# Shaping a nanobody against a Helicobacter DUF2018 protein

The target is a DUF2018 domain-containing protein from an unclassified Helicobacter, or possibly one domain of it.

Target sequence: MDKIEQNELLDEIIMMLMAALSLAGVKDESMDKALEEYQNIVEEMDDDAIYDYKAVRDIILKLKNTKRELFK

The site is largely helical, mixing hydrophobic and acidic side chains, with loops alongside. The binder is a nanobody of 122 residues.

Starting sequence: EVQLQASGGGFVQPGGSLRLSCAASGATLNFSIVGWFRQAPGKEREFVSAIINIGRVYHYYADSVKGRFTISRDNSKNTVYLQMNSLRAEDTATYYCAWRHYSYSNLGEVYWGQGTQVTVSS

Structure prediction before any mutation:
């Protein structure tokens, strides 16, 4: 199966994550760094940890507390 | 600028193994999708495998290669691998890696590597 359709859904998810980071205060010029740091936090999670909207929220809050230079 | 180098193709007998590599410069594996595709002469390009590095890491395989091929990554080398075991004549094709990277200024642009030939024959 071609994964192009699944890639389109991932594009929407990424745009939503960028919007969430922006609303949380991430500066436009820091968005790429914020995405990288977000992903670094996810990769430190245990393999069996639940990745739901609360996990995403908590990661964004952790990013805001630990990488304050990325935020307005 | 993103540049991709696909390598590791070759000639192998049925039942043999090869490992393909796709190394990138100008992009990181973080927030990316890397896929392997293949095309035999006279056939349409088909999906083989993908690793999705957005949120959790996810691995996908075409039904024809499940159990025989394994996709993996090495972040320190910015490289994705396709381990191909139990190769069959129908696996003969040019293999291409494709890299979809997300950034503030580049929402999902796809970059393609040059193909690497895999030939499975007696």
């Amino acid at each position: 199966m071609d994964k192009i359709e699944q890639n389109e859904l991932l594009d929407e998810i990424i745009m939503m994550l960028m919007a969430a980071l922006s609303l949380a205060g991430v500066k436009d010029e820091s968005m790429d760094k914020a995405l990288e740091e977000y992903q670094n936090i996810v990769e430190e999670m245990d393999d069996d940890a639940i990745y739901d909207y609360k996990a995403v929220r908590d990661i964004i809050l952790k990013l805001k507390n630990t990488k304050r230079e990325l935020f307005k | 600028e993103v540049q991709l180098q696909a390598s590791g193709g070759g000639f192998v007998q049925p039942g043999g193994s090869l490992r393909l590599s796709c190394a990138a410069s100008g992009a990181t594996l973080n927030f990316s999708i890397v896929g392997w595709f293949r095309q035999a002469p006279g056939k349409e390009r088909e999906f083989v495998s993908a690793i999705i590095n957005i949120g959790r890491v996810y691995h996908y395989y075409a039904d024809s290669v499940k159990g025989r091929f394994t996709i993996s990554r090495d972040n320190s080398k910015n490289t994705v691998y396709l381990q191909m075991n139990s190769l069959r004549a129908e696996d003969t094709a040019t293999y291409y890696c494709a890299w979809r990277h997300y950034s503030y200024s580049n929402l999902g642009e796809v970059y393609w590597g040059q193909g690497t030939q895999v030939t499975v024959s007696s």

Numbering runs sequentially along each chain, without an antibody scheme. The target's helices present hydrophobic Leu10, Ile14, Met15 and Met18 together with polar Asp11, Asp28, Asp32, Gln39 and Glu43, while a loop carries Met45 through Tyr51. All structures and outcomes here are computed predictions, so experiments might show something different.

## Mutant 1: Arg56Trp

Problem: What is Arg56Trp, in the binder's CDR2, likely to do to binding?

Solution: Likely nothing, by prediction, so Arg56 stays. Arginine hydrogen-bonds to the backbone of target Asp46 and Asp47 and rests against Tyr51. Tryptophan gives up those bonds but lies against target Val42, Met45 and Tyr51. Broader hydrophobic contact may make up for the lost polar interactions.

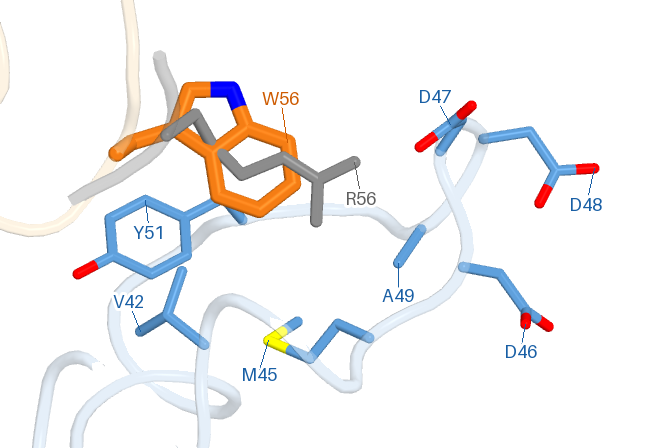
Arg56Trp, with the old side chain in gray, the new one in orange, and target residues including Val42, Met45, Asp46 and Tyr51 in blue. Each close-up shows one of several predicted models, with close polar atoms joined by dashes; the description keeps to bonds found in a majority of the models.

## Mutant 2: Ile52Trp

Problem: Which direction does binding move with Ile52Trp, in CDR2?

Solution: Nowhere; predicted binding stays flat, and we keep Ile52. Isoleucine sits against target Leu10, which the much larger tryptophan only grazes. Binder Tyr102 picks up contact with that leucine, perhaps compensating.

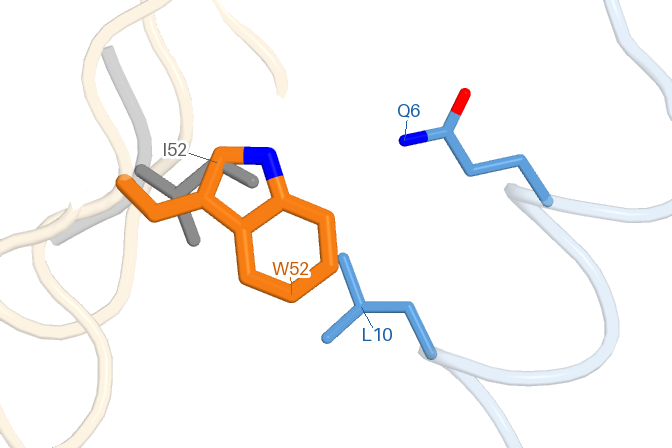
Ile52Trp with target Gln6 and Leu10.

## Mutant 3: Ile54Phe

Problem: After Ile54Phe, in CDR2, is this a worse binder than the best design so far?

Solution: No, it is predicted to bind about the same, and Ile54 remains. Isoleucine touches target Ile14, and phenylalanine also reaches Leu10 and Ile13. Meanwhile, binder Asn30 loses its hydrogen bond to target Asn40. This hydrophobic patch seems to accept a ring without rewarding it.

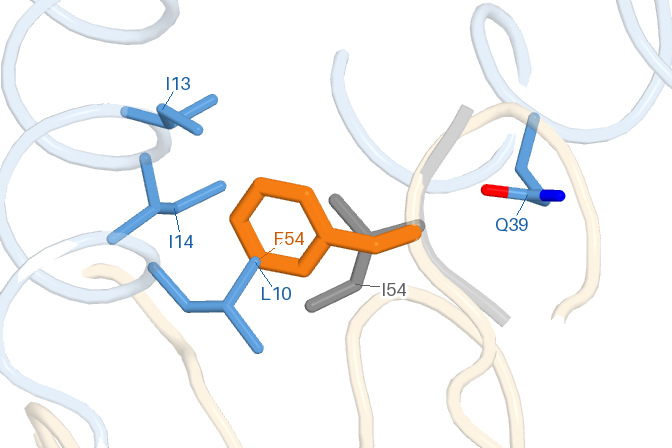
Ile54Phe with target Leu10, Ile13, Ile14 and Gln39.

## Mutant 4: Tyr102Trp

Problem: Does Tyr102Trp, in CDR3, compromise recognition of the target?

Solution: No, modelled recognition is essentially unaffected, and we retain Tyr102. Tyrosine lies against target Asp11 and Ile14 and hydrogen-bonds to the aspartate. Tryptophan makes that bond too, while leaning on target Leu10 and Ile14. One large aromatic with a hydrogen-bond donor apparently stands in for another.

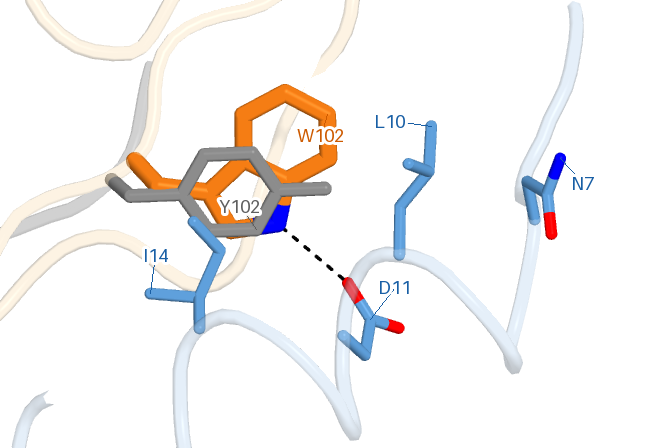
Tyr102Trp with target Asn7, Leu10, Asp11 and Ile14.

## Mutant 5: Ile54His

Problem: If we swap in Ile54His, does the binder hold onto the target any differently?

Solution: Yes, its predicted hold weakens, so the mutation is dropped. The mutant has no reliable modelled arrangement, leaving no new contacts to read. Since isoleucine and phenylalanine both serve beside target Ile14, histidine may be too polar for this spot.

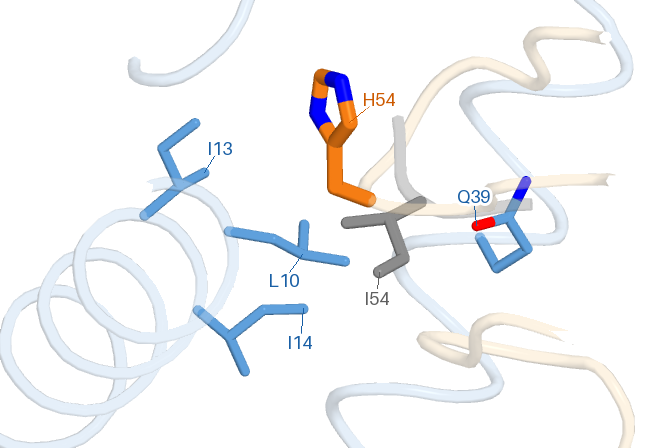
Ile54His with target Leu10, Ile13, Ile14 and Gln39.

## Mutant 6: Tyr102Phe

Problem: What is Tyr102Phe likely to do to binding?

Solution: The prediction is little or no change, and Tyr102 stays. Removing the hydroxyl removes both the hydrogen bond and the packing with target Asp11, but the ring still meets Ile14. This suggests that the ring matters more than the bond.

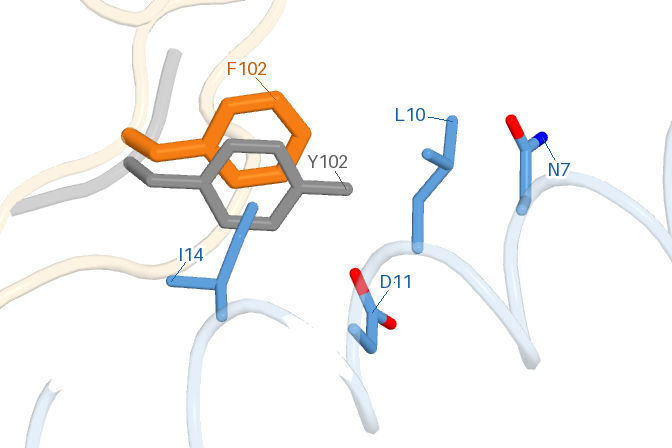
Tyr102Phe with target Asn7, Leu10, Asp11 and Ile14.

## Mutant 7: Ile54Thr and Tyr104Val

Problem: Which way does binding move with Ile54Thr in CDR2 and Tyr104Val in CDR3?

Solution: Downward, in the prediction, and neither is kept. Beforehand, binder Ile54 touches target Ile14, while binder Tyr104 rests on target Asp28 and Met31, hydrogen-bonding to Asp28 and, through its backbone, to Asp32. The mutant cannot be placed with confidence. Both side chains shrink and position 54 becomes more polar, but we cannot say which mutation is responsible.

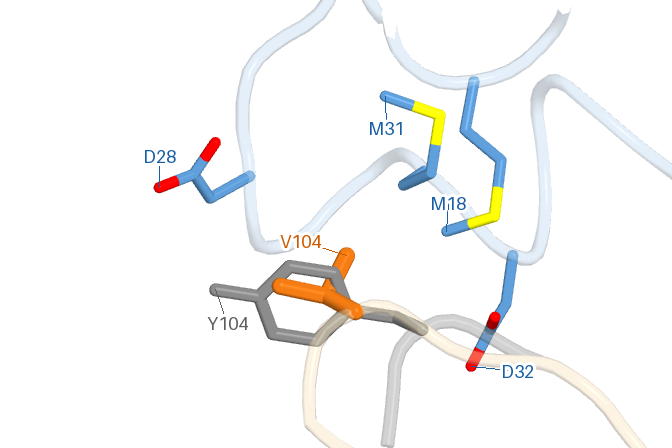
Tyr104Val with target Met18, Asp28, Met31 and Asp32.

## Mutant 8: Tyr58Ser and Leu107Phe

Problem: With Tyr58Ser in CDR2 and Leu107Phe in CDR3, is this a worse binder than the best design so far?

Solution: No, it is predicted to bind better, and both mutations carry forward. Position 58 has no lasting target contact as either residue. At 107, leucine touches target Met15, whereas phenylalanine spreads across Asp11, Ile14, Met15 and Met18. A flat ring suits these flexible, hydrophobic methionines and offers a plausible explanation, although the mutations arrive together and neither can take sole credit.

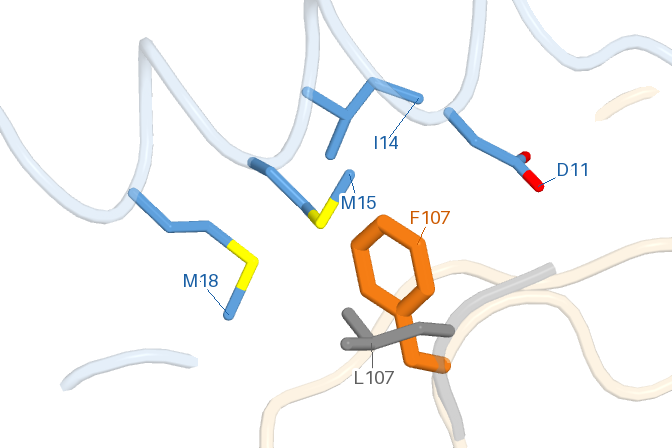
Leu107Phe with target Asp11, Ile14, Met15 and Met18.

## Mutant 9: Gly55Asn

Problem: Does Gly55Asn, in CDR2, compromise recognition of the target?

Solution: Yes, predicted recognition suffers, so Gly55 stays. Asparagine preserves glycine's backbone hydrogen bond to target Gln39 and adds a hydrogen bond and packing with Tyr51. However, binder Arg56 loses contact with target Met45. A side chain here may restrict the loop or disturb its neighbor, costing more than the new contacts return.

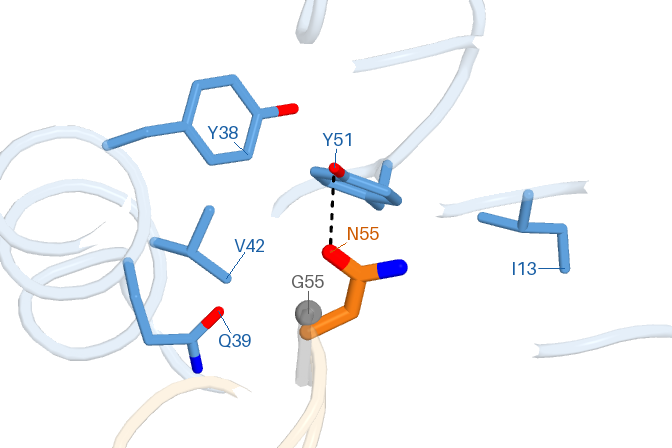
Gly55Asn with target Tyr38, Gln39, Val42 and Tyr51.

## Mutant 10: Tyr102His

Problem: If we swap in Tyr102His, does the binder hold on any differently?

Solution: Yes, its computed hold is far weaker, and we keep Tyr102. Histidine still hydrogen-bonds to target Asp11 and touches Ile14. It loses packing against Asp11, but so do the tolerated phenylalanine and tryptophan, so the contacts do not explain the drop. The position may need a larger, more hydrophobic ring.

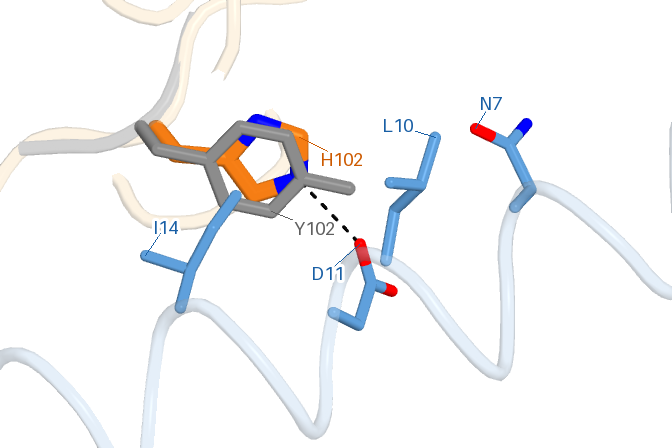
Tyr102His with target Asn7, Leu10, Asp11 and Ile14.

## Mutant 11: Phe107Ile

Problem: What is Phe107Ile likely to do to binding?

Solution: Likely nothing; predicted binding is similar, and Phe107 remains. Isoleucine keeps contact with target Asp11, Met15 and Met18 while letting go of Ile14. Aromaticity therefore seems optional, provided a hydrophobic side chain spans the methionines.

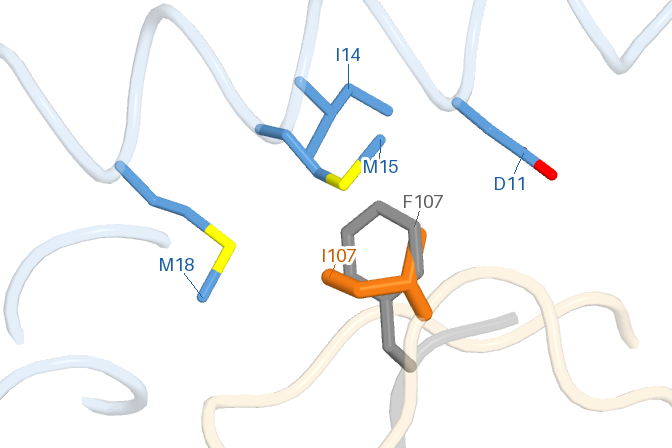
Phe107Ile with target Asp11, Ile14, Met15 and Met18.

## Mutant 12: Tyr104Phe

Problem: Which direction does binding move with Tyr104Phe?

Solution: It stays level in the prediction, so we retain Tyr104. Phenylalanine loses the hydrogen bond to target Asp28 but still rests on Asp28 and Met31, keeps its backbone bond to Asp32, and adds contact with Met18. This hydroxyl also looks dispensable.

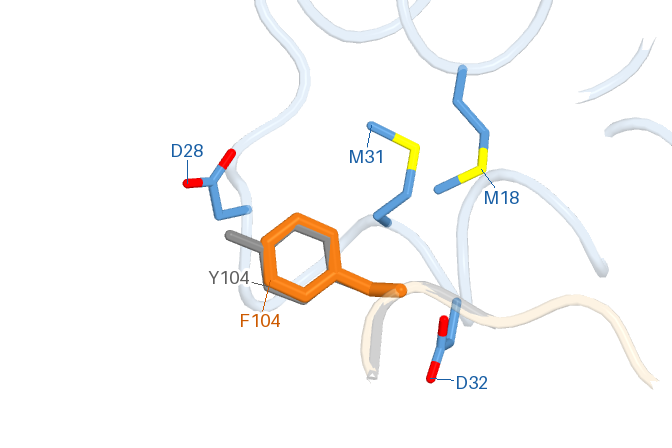
Tyr104Phe with target Met18, Asp28, Met31 and Asp32.

## Mutant 13: Phe107Gly

Problem: After Phe107Gly, is this a worse binder than the best design so far?

Solution: Yes, it is predicted to bind worse, and Phe107 stays. Glycine merely brushes target Asp11 and leaves Ile14, Met15 and Met18 without the ring's contact. Taken with the tolerated isoleucine, this suggests that hydrophobic bulk here supports the interface.

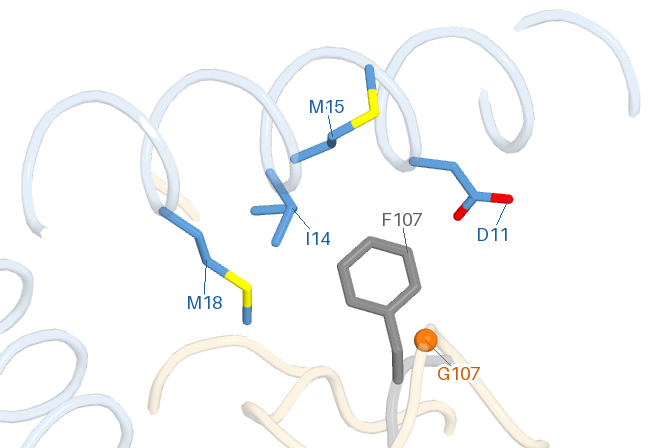
Phe107Gly with target Asp11, Ile14, Met15 and Met18.

## Mutant 14: Gly55Thr and Ser103Leu

Problem: Do Gly55Thr in CDR2 and Ser103Leu in CDR3 compromise recognition?

Solution: Yes, modelled recognition is severely compromised, and both are discarded. Threonine keeps the backbone bond to target Gln39 and adds contact with Tyr51. Leucine presses on target Asp32 and Leu35, where serine only skims Met18 and Asp32. Yet binder Arg56 loses target Met45, and binder Tyr104 loses its bond and packing with target Asp28. Added bulk may displace useful neighbors in either loop, though we cannot separate the two effects.

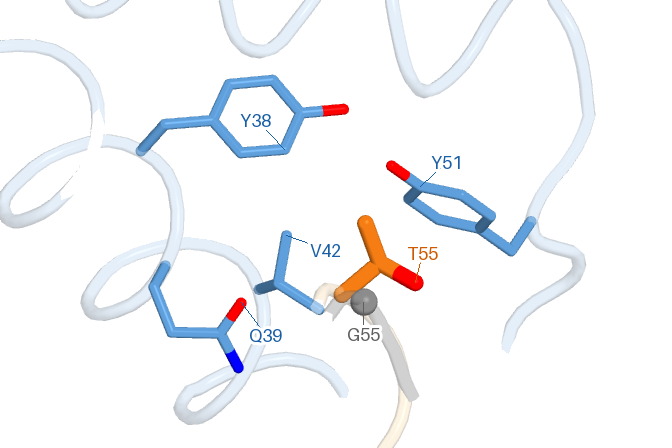
Gly55Thr with target Tyr38, Gln39, Val42 and Tyr51.

## Mutant 15: His101Val

Problem: If we swap in His101Val, in CDR3, does the binder hold onto the target any differently?

Solution: Yes, it is predicted to hold on better, and Val101 joins the best design so far. Neither residue makes sustained contact with the target, and binder Asn75 even loses a hydrogen bond to target Glu43. The contacts do not explain the gain. Valine might favor a useful CDR3 shape, but that is conjecture.

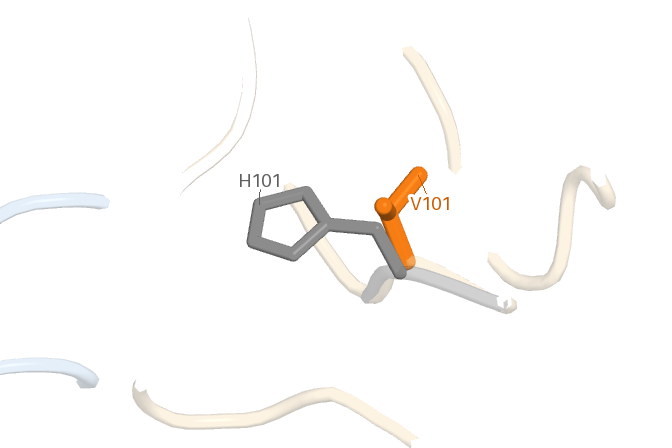
His101Val, with no target residue near enough to be drawn.

## Mutant 16: Val57Leu and Tyr102Arg

Problem: What are Val57Leu in CDR2 and Tyr102Arg in CDR3 likely to do to binding?

Solution: They are expected to diminish it greatly, so neither is kept. Beforehand, binder Val57 touches target Glu43, and binder Tyr102 engages target Asp11 and Ile14. No trustworthy placement emerges for the mutant. Arginine might seem a natural partner for aspartate, but it removes the ring that this position appears to prefer. Val57Leu could also contribute to the loss.

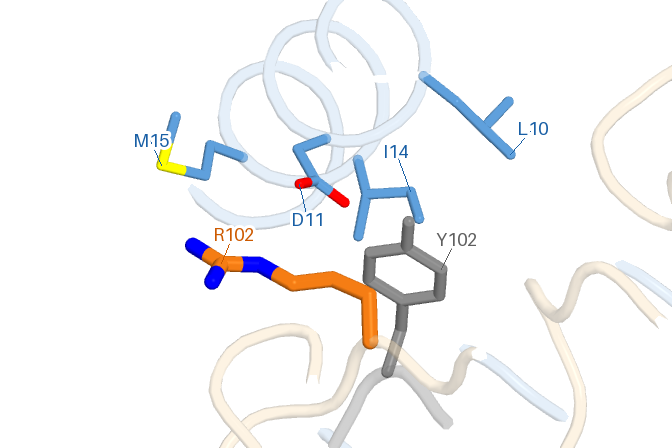
Tyr102Arg with target Leu10, Asp11, Ile14 and Met15.

## Mutant 17: Leu29Ser

Problem: Which direction does binding move with Leu29Ser, in CDR1?

Solution: Upward, by prediction, and Ser29 carries forward. Leucine has no persistent target contact, and serine only grazes target Glu36. Elsewhere, binder Asn53 and Asn75 gain hydrogen bonds to target Glu43, binder Arg73 loses its salt bridge to that glutamate, and some packing on target Lys3 and Asp11 disappears. The benefit may be indirect, arising from how the loops settle.

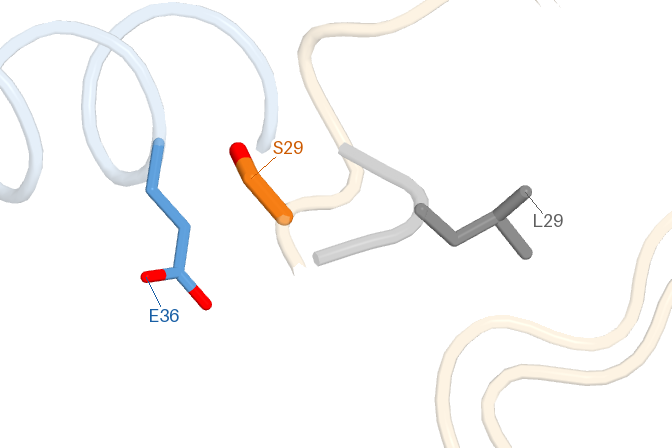
Leu29Ser with target Glu36.

## Mutant 18: Arg56Ser

Problem: After Arg56Ser, is this a worse binder than the best design so far?

Solution: Yes, it is predicted to bind far worse, and Arg56 stays. Here arginine lies along target Met45 and Tyr51 and hydrogen-bonds to the backbone of Asp46 and Ala49. Serine manages only a faint touch on target Val42, and binder Asn30, Asn53 and Gly55 lose hydrogen bonds as well. Since tryptophan is tolerated in the starting design, reach and bulk probably matter more than charge.

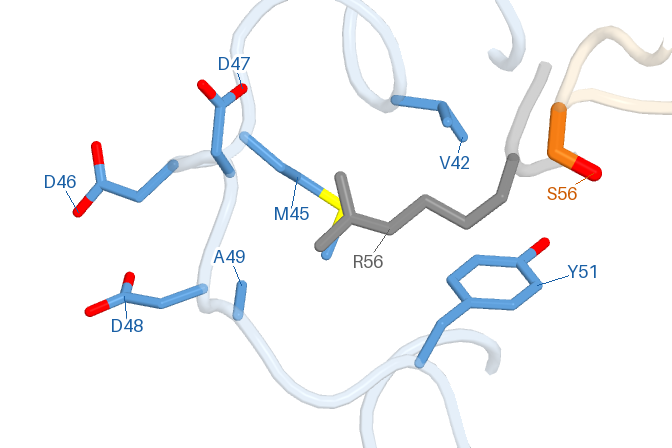
Arg56Ser with target Val42, Met45, Asp46, Ala49 and Tyr51.

## What this target wants from a binder

The best design overall is mutant 17, which carries Leu29Ser, Tyr58Ser, His101Val and Leu107Phe. It is predicted to bind far better than the starting design, and its interface is modelled with confidence.

Final sequence: EVQLQASGGGFVQPGGSLRLSCAASGATSNFSIVGWFRQAPGKEREFVSAIINIGRVSHYYADSVKGRFTISRDNSKNTVYLQMNSLRAEDTATYYCAWRVYSYSNFGEVYWGQGTQVTVSS

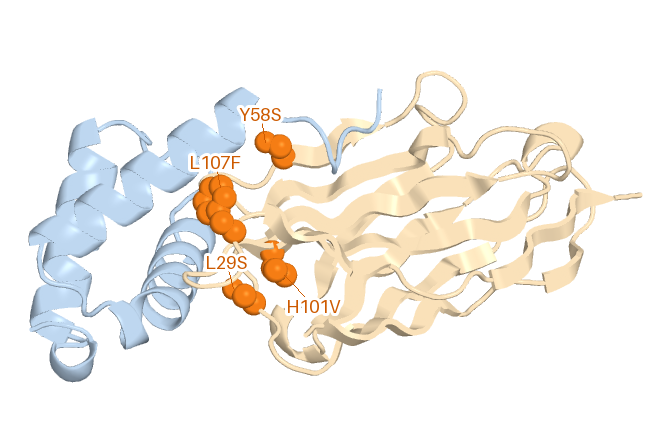
The whole final complex, with the target in pale blue, the binder in pale orange, and side chains that differ from the start as orange spheres.

The predictions favor hydrophobic cover for the target helix bearing Leu10, Ile14, Met15 and Met18. On the binder, that means isoleucine or phenylalanine at 54, a large aromatic at 102, and a substantial hydrophobic side chain such as phenylalanine or isoleucine at 107. Binder Phe31 also contacts this helix, and binder Arg100 forms a salt bridge with target Asp11, though neither is tested by mutation.

Elsewhere, the predictions favor a long or bulky residue at binder position 56 to reach the target's Met45 and Tyr51, with glycine beside it at 55. Either tyrosine or phenylalanine serves at binder position 104, against target Asp28 and Met31. Positions with little or no target contact also deserve attention, as binder Ser29 and Val101 each improve predicted binding.

The predictions disfavor histidine at binder positions 54 and 102, very small residues at 56 and 107, and asparagine at 55. Threonine at 54 or 55 and arginine at 102 are suspect too, although each appears only with a second mutation. Against this target, preserving hydrophobic coverage and leaving neighboring residues room appear to matter more than simply adding contacts.